Q: The target is a STAS domain-containing protein from Streptomyces griseoluteus, and the binder is a nanobody, numbered sequentially along its chain.

Target sequence: MLKVPVRHADTPVVRLPSEVDYENADDVGARCEGLIKEGCRALVLDASEVQYLDSSGISMIITLSRVLDSHAGALRLAALSDHYQQVWRLLGLDSLLPVFPTVNAALDGRFIGACADS

Starting binder: QVQLQESGGGLVQAGGSLRLSCAVSGITSSRYNTYWYRQAPGKQRELVAIILSGGYTVYADSAKGRFTISRDNTKNTVYLQMDNLKPEDTAVYYCNAEPRGGDYWGQGTQVTVSS

Predicted structure:
């Protein structure tokens, strides 16, 4: 009799590439929107490797947050560098989309993110 | 070789205006973020204004309504227009250009605002 694996978290974590800008923001966004189409209503973006963001990258993240909000879901952003946290704050985005210090913190508590079809 | 050249600083009376320029050469793409920072004697360097590649502009509270950042792509030059200058705006102003994989600084230009 096979043991069923223990599931840890249902919330997808998408690791952002080191650059998120006009060249790739659409592709990154499309990958995340694919998860939403499969039923995911909570999503964590792991920004720990991000070294460069431009207006396109930031716009993509805002758009994902709005799409998830429209489905009564949520986007969480984790591990953004101190530099881009300052940019985030000056843009007024820290109230719209707070930045978590780690992926684990973004997954903690009652963040409901199942990709289950129900 | 990437080079940033600031210009436009100087001495101006309170209420006056200056336009700082940051001429950027050696970056093969026109796509980079530009930041204006300033540092007064004995104070920490502070961010004043940002123009991100793709066109978002943002200002620190101390600059809002008085300063305008803009970019002329034909000259590959970023400007900081500073109006209604106050003595507390006295500082060395630095431009910073951030393309993919890079972080480049000018040498700074002095702005002095007398009362």
């Amino acid at each position: 009799m096979l043991k069923v694996p223990v599931r840890h978290a249902d919330t997808p974590v998408v690791r952002l590439p080191s650059e998120v800008d006009y060249e790739n923001a659409d592709d990154v966004g499309a990958r995340c929107e694919g998860l939403i189409k499969e039923g995911c209503r909570a999503l964590v973006l792991d920004a720990s490797e991000v070294q460069y963001l431009d207006s396109s990258g930031i716009s993509m993240i805002i758009t994902l947050s709005r799409v998830l909000d429209s489905h009564a879901g949520a986007l969480r952003l984790a591990a953004l560098s101190d530099h881009y946290q300052q940019v985030w704050r000056l843009l007024g985005l820290d109230s719209l989309l707070p930045v978590f210090p780690t992926v684990n913190a973004a997954l903690d508590g009652r963040f409901i993110g199942a990709c289950a079809d129900s | 070789q990437v080079q940033l050249q600031e210009s436009g600083g100087g001495l101006v009376q309170a209420g006056g205006s200056l336009r700082l320029s940051c001429a950027v050469s050696g970056i093969t793409s026109s796509r980079y973020n530009t930041y204006w920072y300033r540092q007064a004697p004995g104070k920490q360097r502070e961010l004043v204004a940002i123009i991100l590649s793709g066109g978002y502009t943002v200002y620190a509270d101390s600059a809002k309504g008085r300063f305008t950042i803009s970019r002329d792509n034909t000259k590959n030059t970023v400007y900081l227009q500073m109006d209604n200058l106050k003595p507390e705006d006295t500082a060395v102003y630095y431009c910073n250009a951030e393309p993919r994989g890079g972080d480049y600084w000018g040498q700074g230009t002095q702005v002095t605002v007398s009362s």

How does the binder sit?

A: All structures and binding effects here come from computer prediction, with no laboratory test behind them. The binder's CDR1 meets target Y22, Y52, L53 and H83. CDR2 hydrogen-bonds to target S55 and S59 and, with framework L47, covers a hydrophobic patch around target V87, L90 and L91. CDR3 reaches target Y52, Y84 and the acidic E19, D21 and E23.

Q: Suppose the first round introduces Y35F and V58F into the binder. What happens to binding?

A: It probably weakens greatly. Without its hydroxyl, binder F35 still rests against target H83 but cannot hydrogen-bond to it. In CDR2, the bulkier F58 keeps target L91 and loses L90. Either mutation could be responsible.

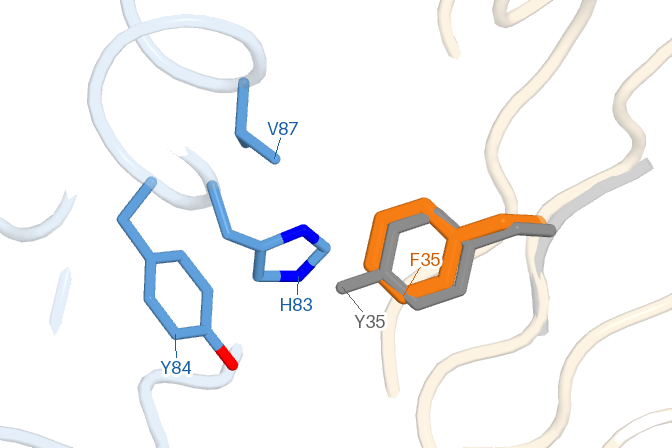
Y35F beside target H83, Y84 and V87, with the old side chain gray, the new one orange and the target's residues blue. Dashes in these pictures mark polar contacts in a single prediction; a bond that most other predictions lack is treated as absent in the text.

Q: What is the expected effect of Y32N in CDR1?

A: It is expected to diminish binding sharply, and no reliable pose emerges. Binder Y32 only grazes target Y52, so its contacts don't explain this. The ring may support the loop's shape.

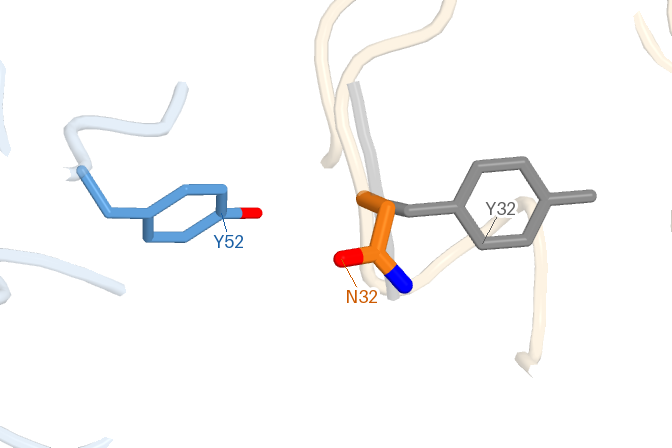
Y32N, overlaid on the earlier pose, near target Y52.

Q: Would you expect R31W to help the binder engage the target?

A: No, it should hinder engagement. Both side chains lie against target Y22, so the large aromatic ring adds no new partner. Arginine's charge may suit the acidic surroundings better.

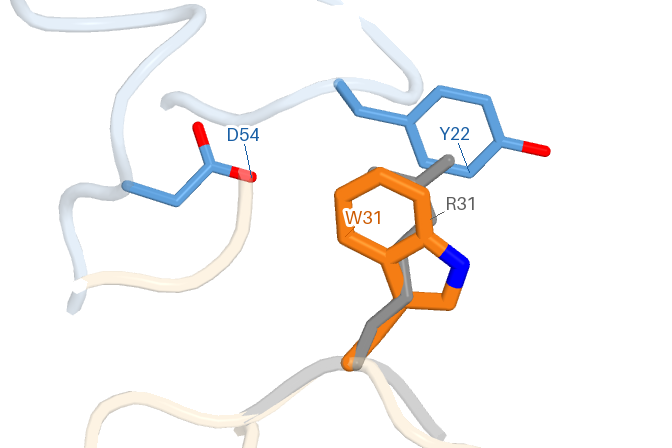
R31W with target Y22 and D54.

Q: Does E98S in CDR3 push affinity up or down?

A: Far down, by prediction, with the pose left uncertain. Binder E98 leans on target Y52 and hydrogen-bonds to Y84. Serine is probably too short to do either.

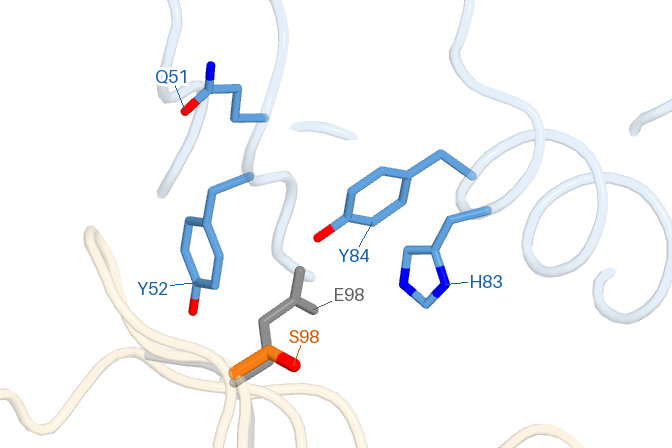
E98S, placed on the earlier pose, with target Y52, H83 and Y84.

Q: Suppose the binder takes N33H. What happens?

A: Binding likely becomes much weaker, and the binder has no dependable placement. Its N33 sits against target Y52 and hydrogen-bonds to the backbone of L53. A histidine ring may not match the small amide's fit.

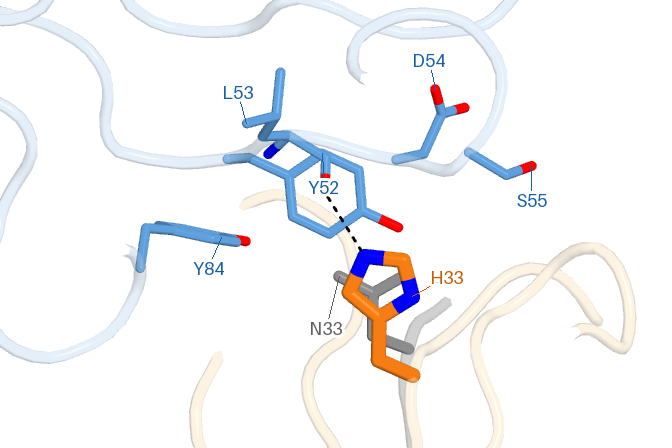
N33H among target Y52, L53, D54 and Y84.

Q: What is expected from G54F with Y56D in CDR2?

A: A large loss of binding is expected. Binder F54 gains contact with target Y22 and S55, but D56 gives up the tyrosine's contacts with target I58 and S59. Binder S53 also loses its backbone hydrogen bonds to target S55. A short, charged residue plausibly suits this partly hydrophobic spot poorly, though the two mutations cannot be separated.

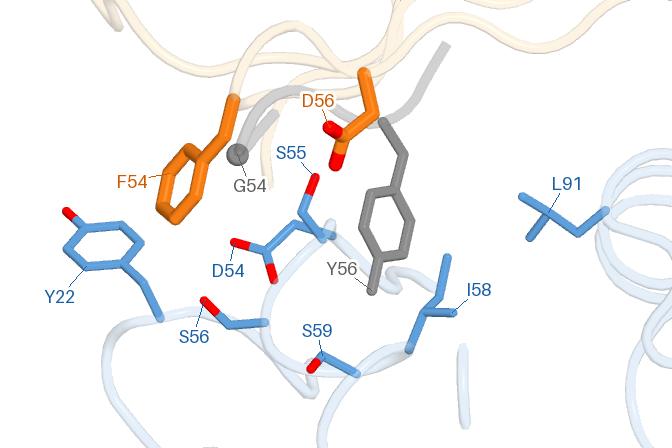
Y56D and G54F with target Y22, S55, I58 and S59.

Q: Would Y32L together with N33S help engagement?

A: No, they should hinder it severely, and no trustworthy pose is found. The pair removes both the binder's ring at 32 and the amide that bonds to the backbone of target L53. Either loss might be enough.

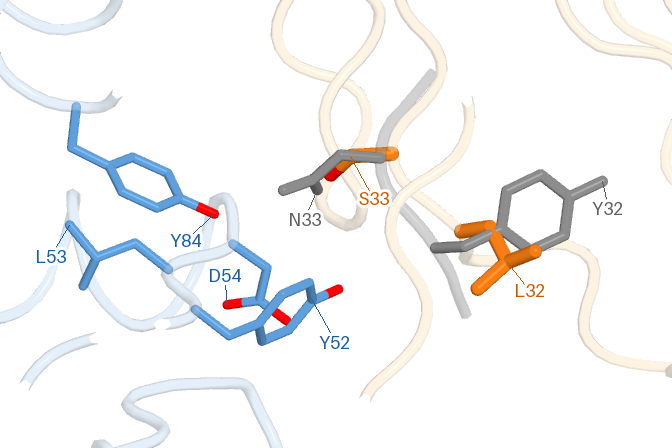
N33S and Y32L, superimposed on the earlier pose, near target Y52 and L53.

Q: Does Y56M move affinity up or down?

A: Up, the prediction says, and it becomes the running best. Binder M56 loses the tyrosine's hydrogen bond to target S59 but keeps its backbone bond to S55. It nestles against target S55, I58, S59 and now L91. A flexible, nonpolar chain seems to fit this surface better than a rigid ring.

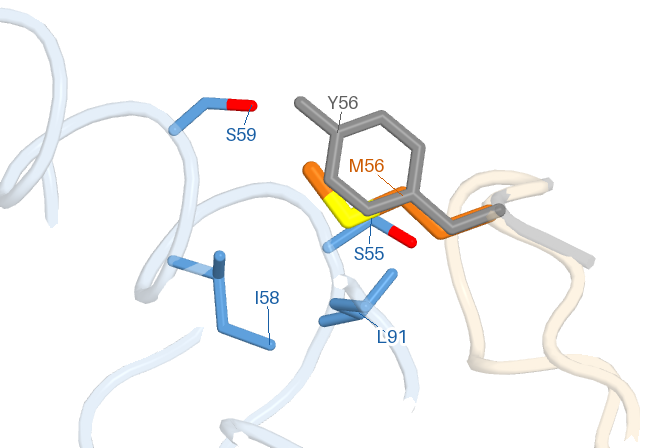
Y56M with target S55, I58, S59 and L91.

Q: Suppose N33F is added to that design. What follows?

A: Binding probably falls steeply, with no convincing pose. In the running best, binder N33 hydrogen-bonds to target Y84 as well as the L53 backbone. Phenylalanine's side chain can make neither bond and may crowd the site.

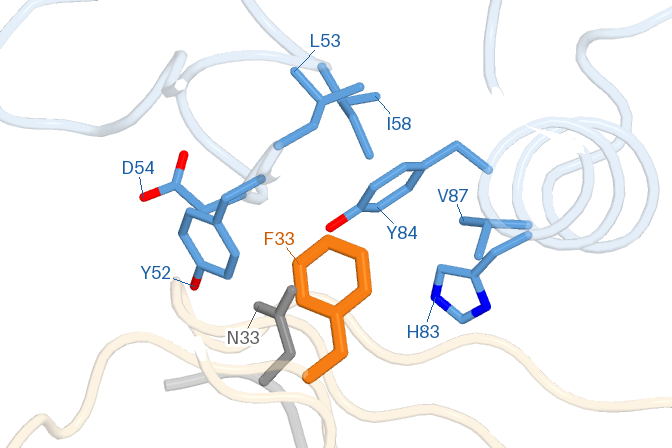
N33F amid target Y52, L53, H83 and Y84.

Q: What should Y35V with G54A do?

A: They are expected to reduce binding greatly, leaving the placement unresolved. Valine cannot reproduce binder Y35's hydrogen bond to target H83, while alanine restricts a flexible CDR2 position beside target S55. Their separate effects are unknown.

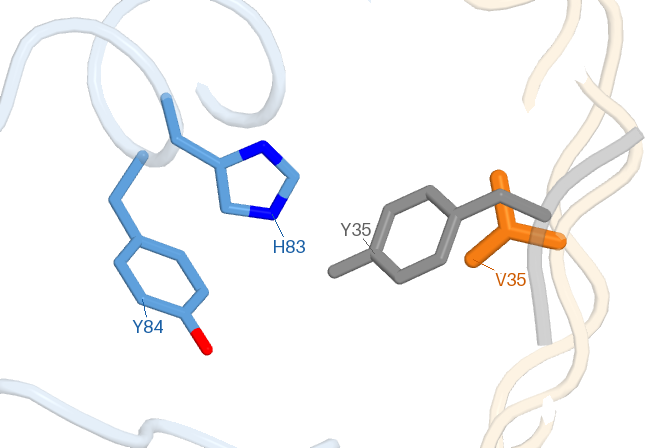
Y35V near target H83 and Y84.

Q: Would you expect Y35T and L52Y to help?

A: No, engagement should suffer badly, and the pose is again unreliable. Threonine has a hydroxyl but probably lacks the reach to target H83. Binder L52 only brushes target L53, S55 and I58, yet there may be no room for a tyrosine.

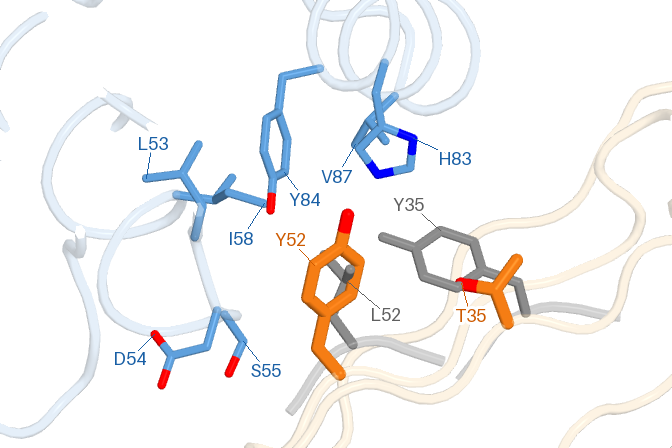
L52Y and Y35T with target L53, S55, I58 and H83.

Q: Do S53A and V58G push affinity up or down?

A: Up, as modelled, and both join Y56M in the running best. Binder A53 loses serine's contact with target D54 but retains both backbone hydrogen bonds to S55. Binder G58 hardly reaches target L90 and L91, but binder I50 now packs against both, and Y35 gains target V87. Smaller side chains may let the surfaces settle closer, though neither mutation can be credited alone.

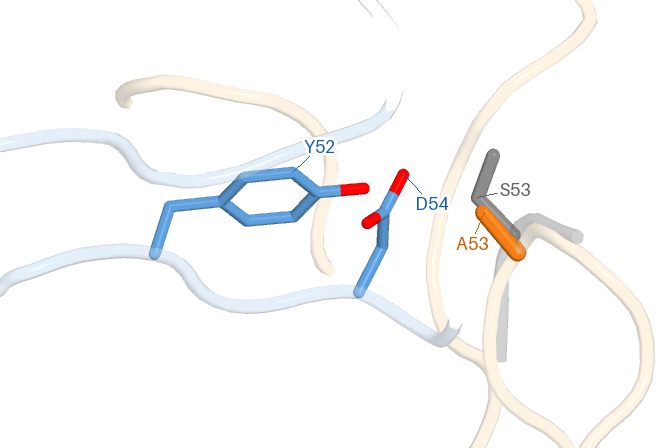
S53A beside target Y52 and D54.

Q: Suppose Y59T is introduced. What happens to binding?

A: Probably little change, so the running best stays. Binder Y59 makes a backbone-to-backbone hydrogen bond with target L90, whereas T59 only skims that residue. Neither the bond nor the ring appears decisive.

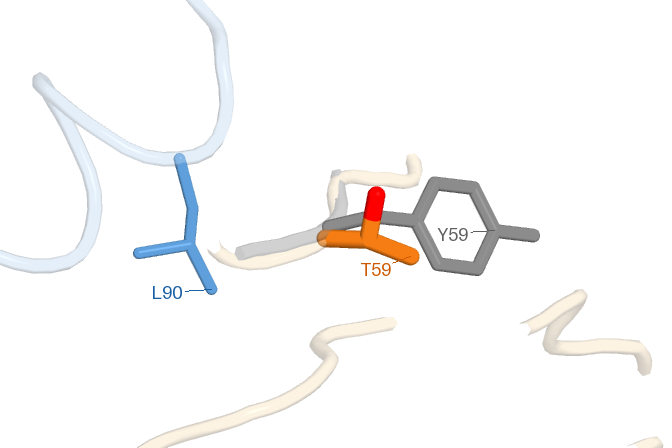
Y59T next to target L90.

Q: What is the expected effect of Y35L with G54L?

A: They are expected to diminish binding. Binder L35 loses the hydrogen bond to target H83 and most of the packing on H83 and V87. Binder L54 makes only glancing contacts around target S55. A new bond from binder E98 to target H83 apparently does not compensate.

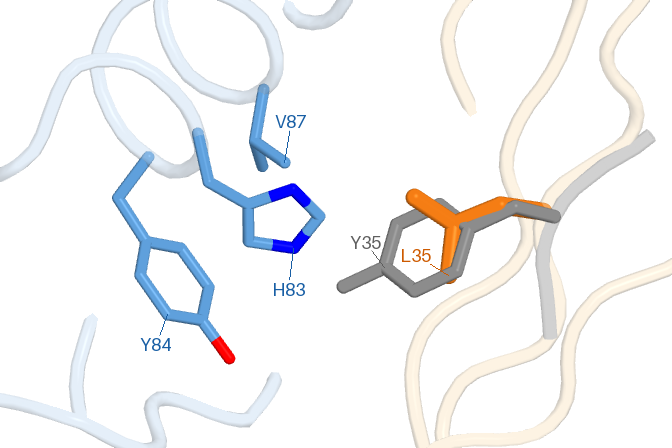
Y35L with target H83, Y84 and V87.

Q: Would A53P help the binder engage?

A: No, it should hinder it. Proline has no backbone NH to donate, and the backbone-to-backbone hydrogen bond with target S55 disappears. Binder I50 and L52 also slip off target L91 and V87 respectively, suggesting that the loop shifts.

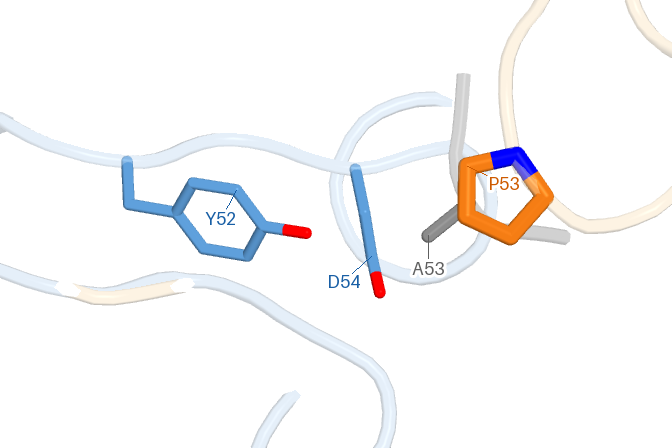
A53P near target Y52 and D54.

Q: Do L52N and P99A send affinity up or down?

A: Down, by prediction. The polar binder N52 contacts target S55 instead of the hydrophobic V87, and binder A53 loses both its hydrogen bonds to S55. In CDR3, position 99 is barely in contact with target Y52 either way. The contacts point toward L52N, but losing proline's stiffness could matter too.

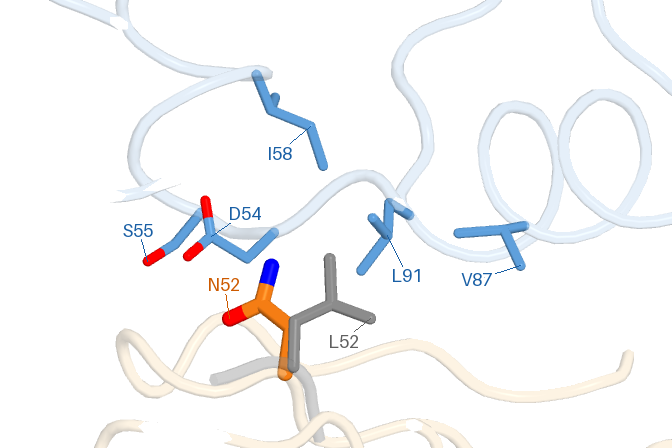
L52N with target S55, I58, V87 and L91.

Q: Which design is best overall?

A: The one carrying S53A, Y56M and V58G. It is predicted to bind far better than the start, with a confidently modelled interface.

Final binder: QVQLQESGGGLVQAGGSLRLSCAVSGITSSRYNTYWYRQAPGKQRELVAIILAGGMTGYADSAKGRFTISRDNTKNTVYLQMDNLKPEDTAVYYCNAEPRGGDYWGQGTQVTVSS

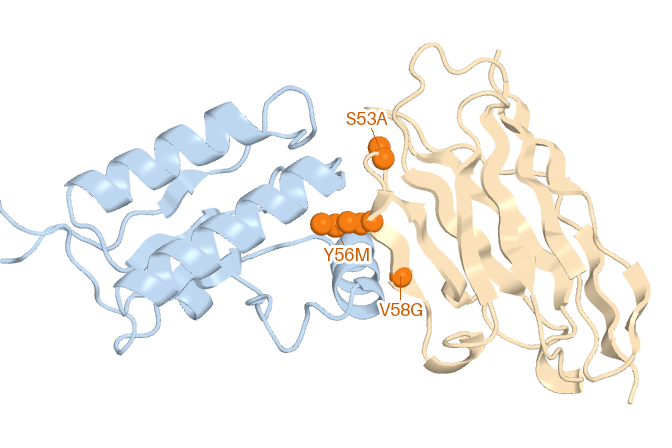
The whole final complex, target pale blue and binder pale orange, with side chains that differ from the start as orange spheres.

Q: What does this target want from a binder?

A: The predictions favor a precise polar core beside snug hydrophobic packing. In the core, the binder's small amide N33 bonds to the backbone of target L53, and the long acid E98 reaches target Y84. Binder Y35 offers a ring and hydroxyl to target H83. Every design replacing it fares worse, though each carries a second mutation. Binder Y32 and R31 are also worth keeping, and R100, never varied, pairs with target D21.

In CDR2, the predictions favor nonpolar I50, L52 and M56 against target I58, V87, L90 and L91, with backbone hydrogen bonds from binder positions 53, 55 and 56 to target S55. Alanine at binder 53 and glycine at 58 are favored as a pair, while 59 tolerates threonine. In the binder, the predictions argue against rings at 33, shortening 98 and proline at 53. Less certainly, since these come from paired mutations, they also disfavor acid at 56, asparagine or tyrosine at 52, and bulk at 54 or 58.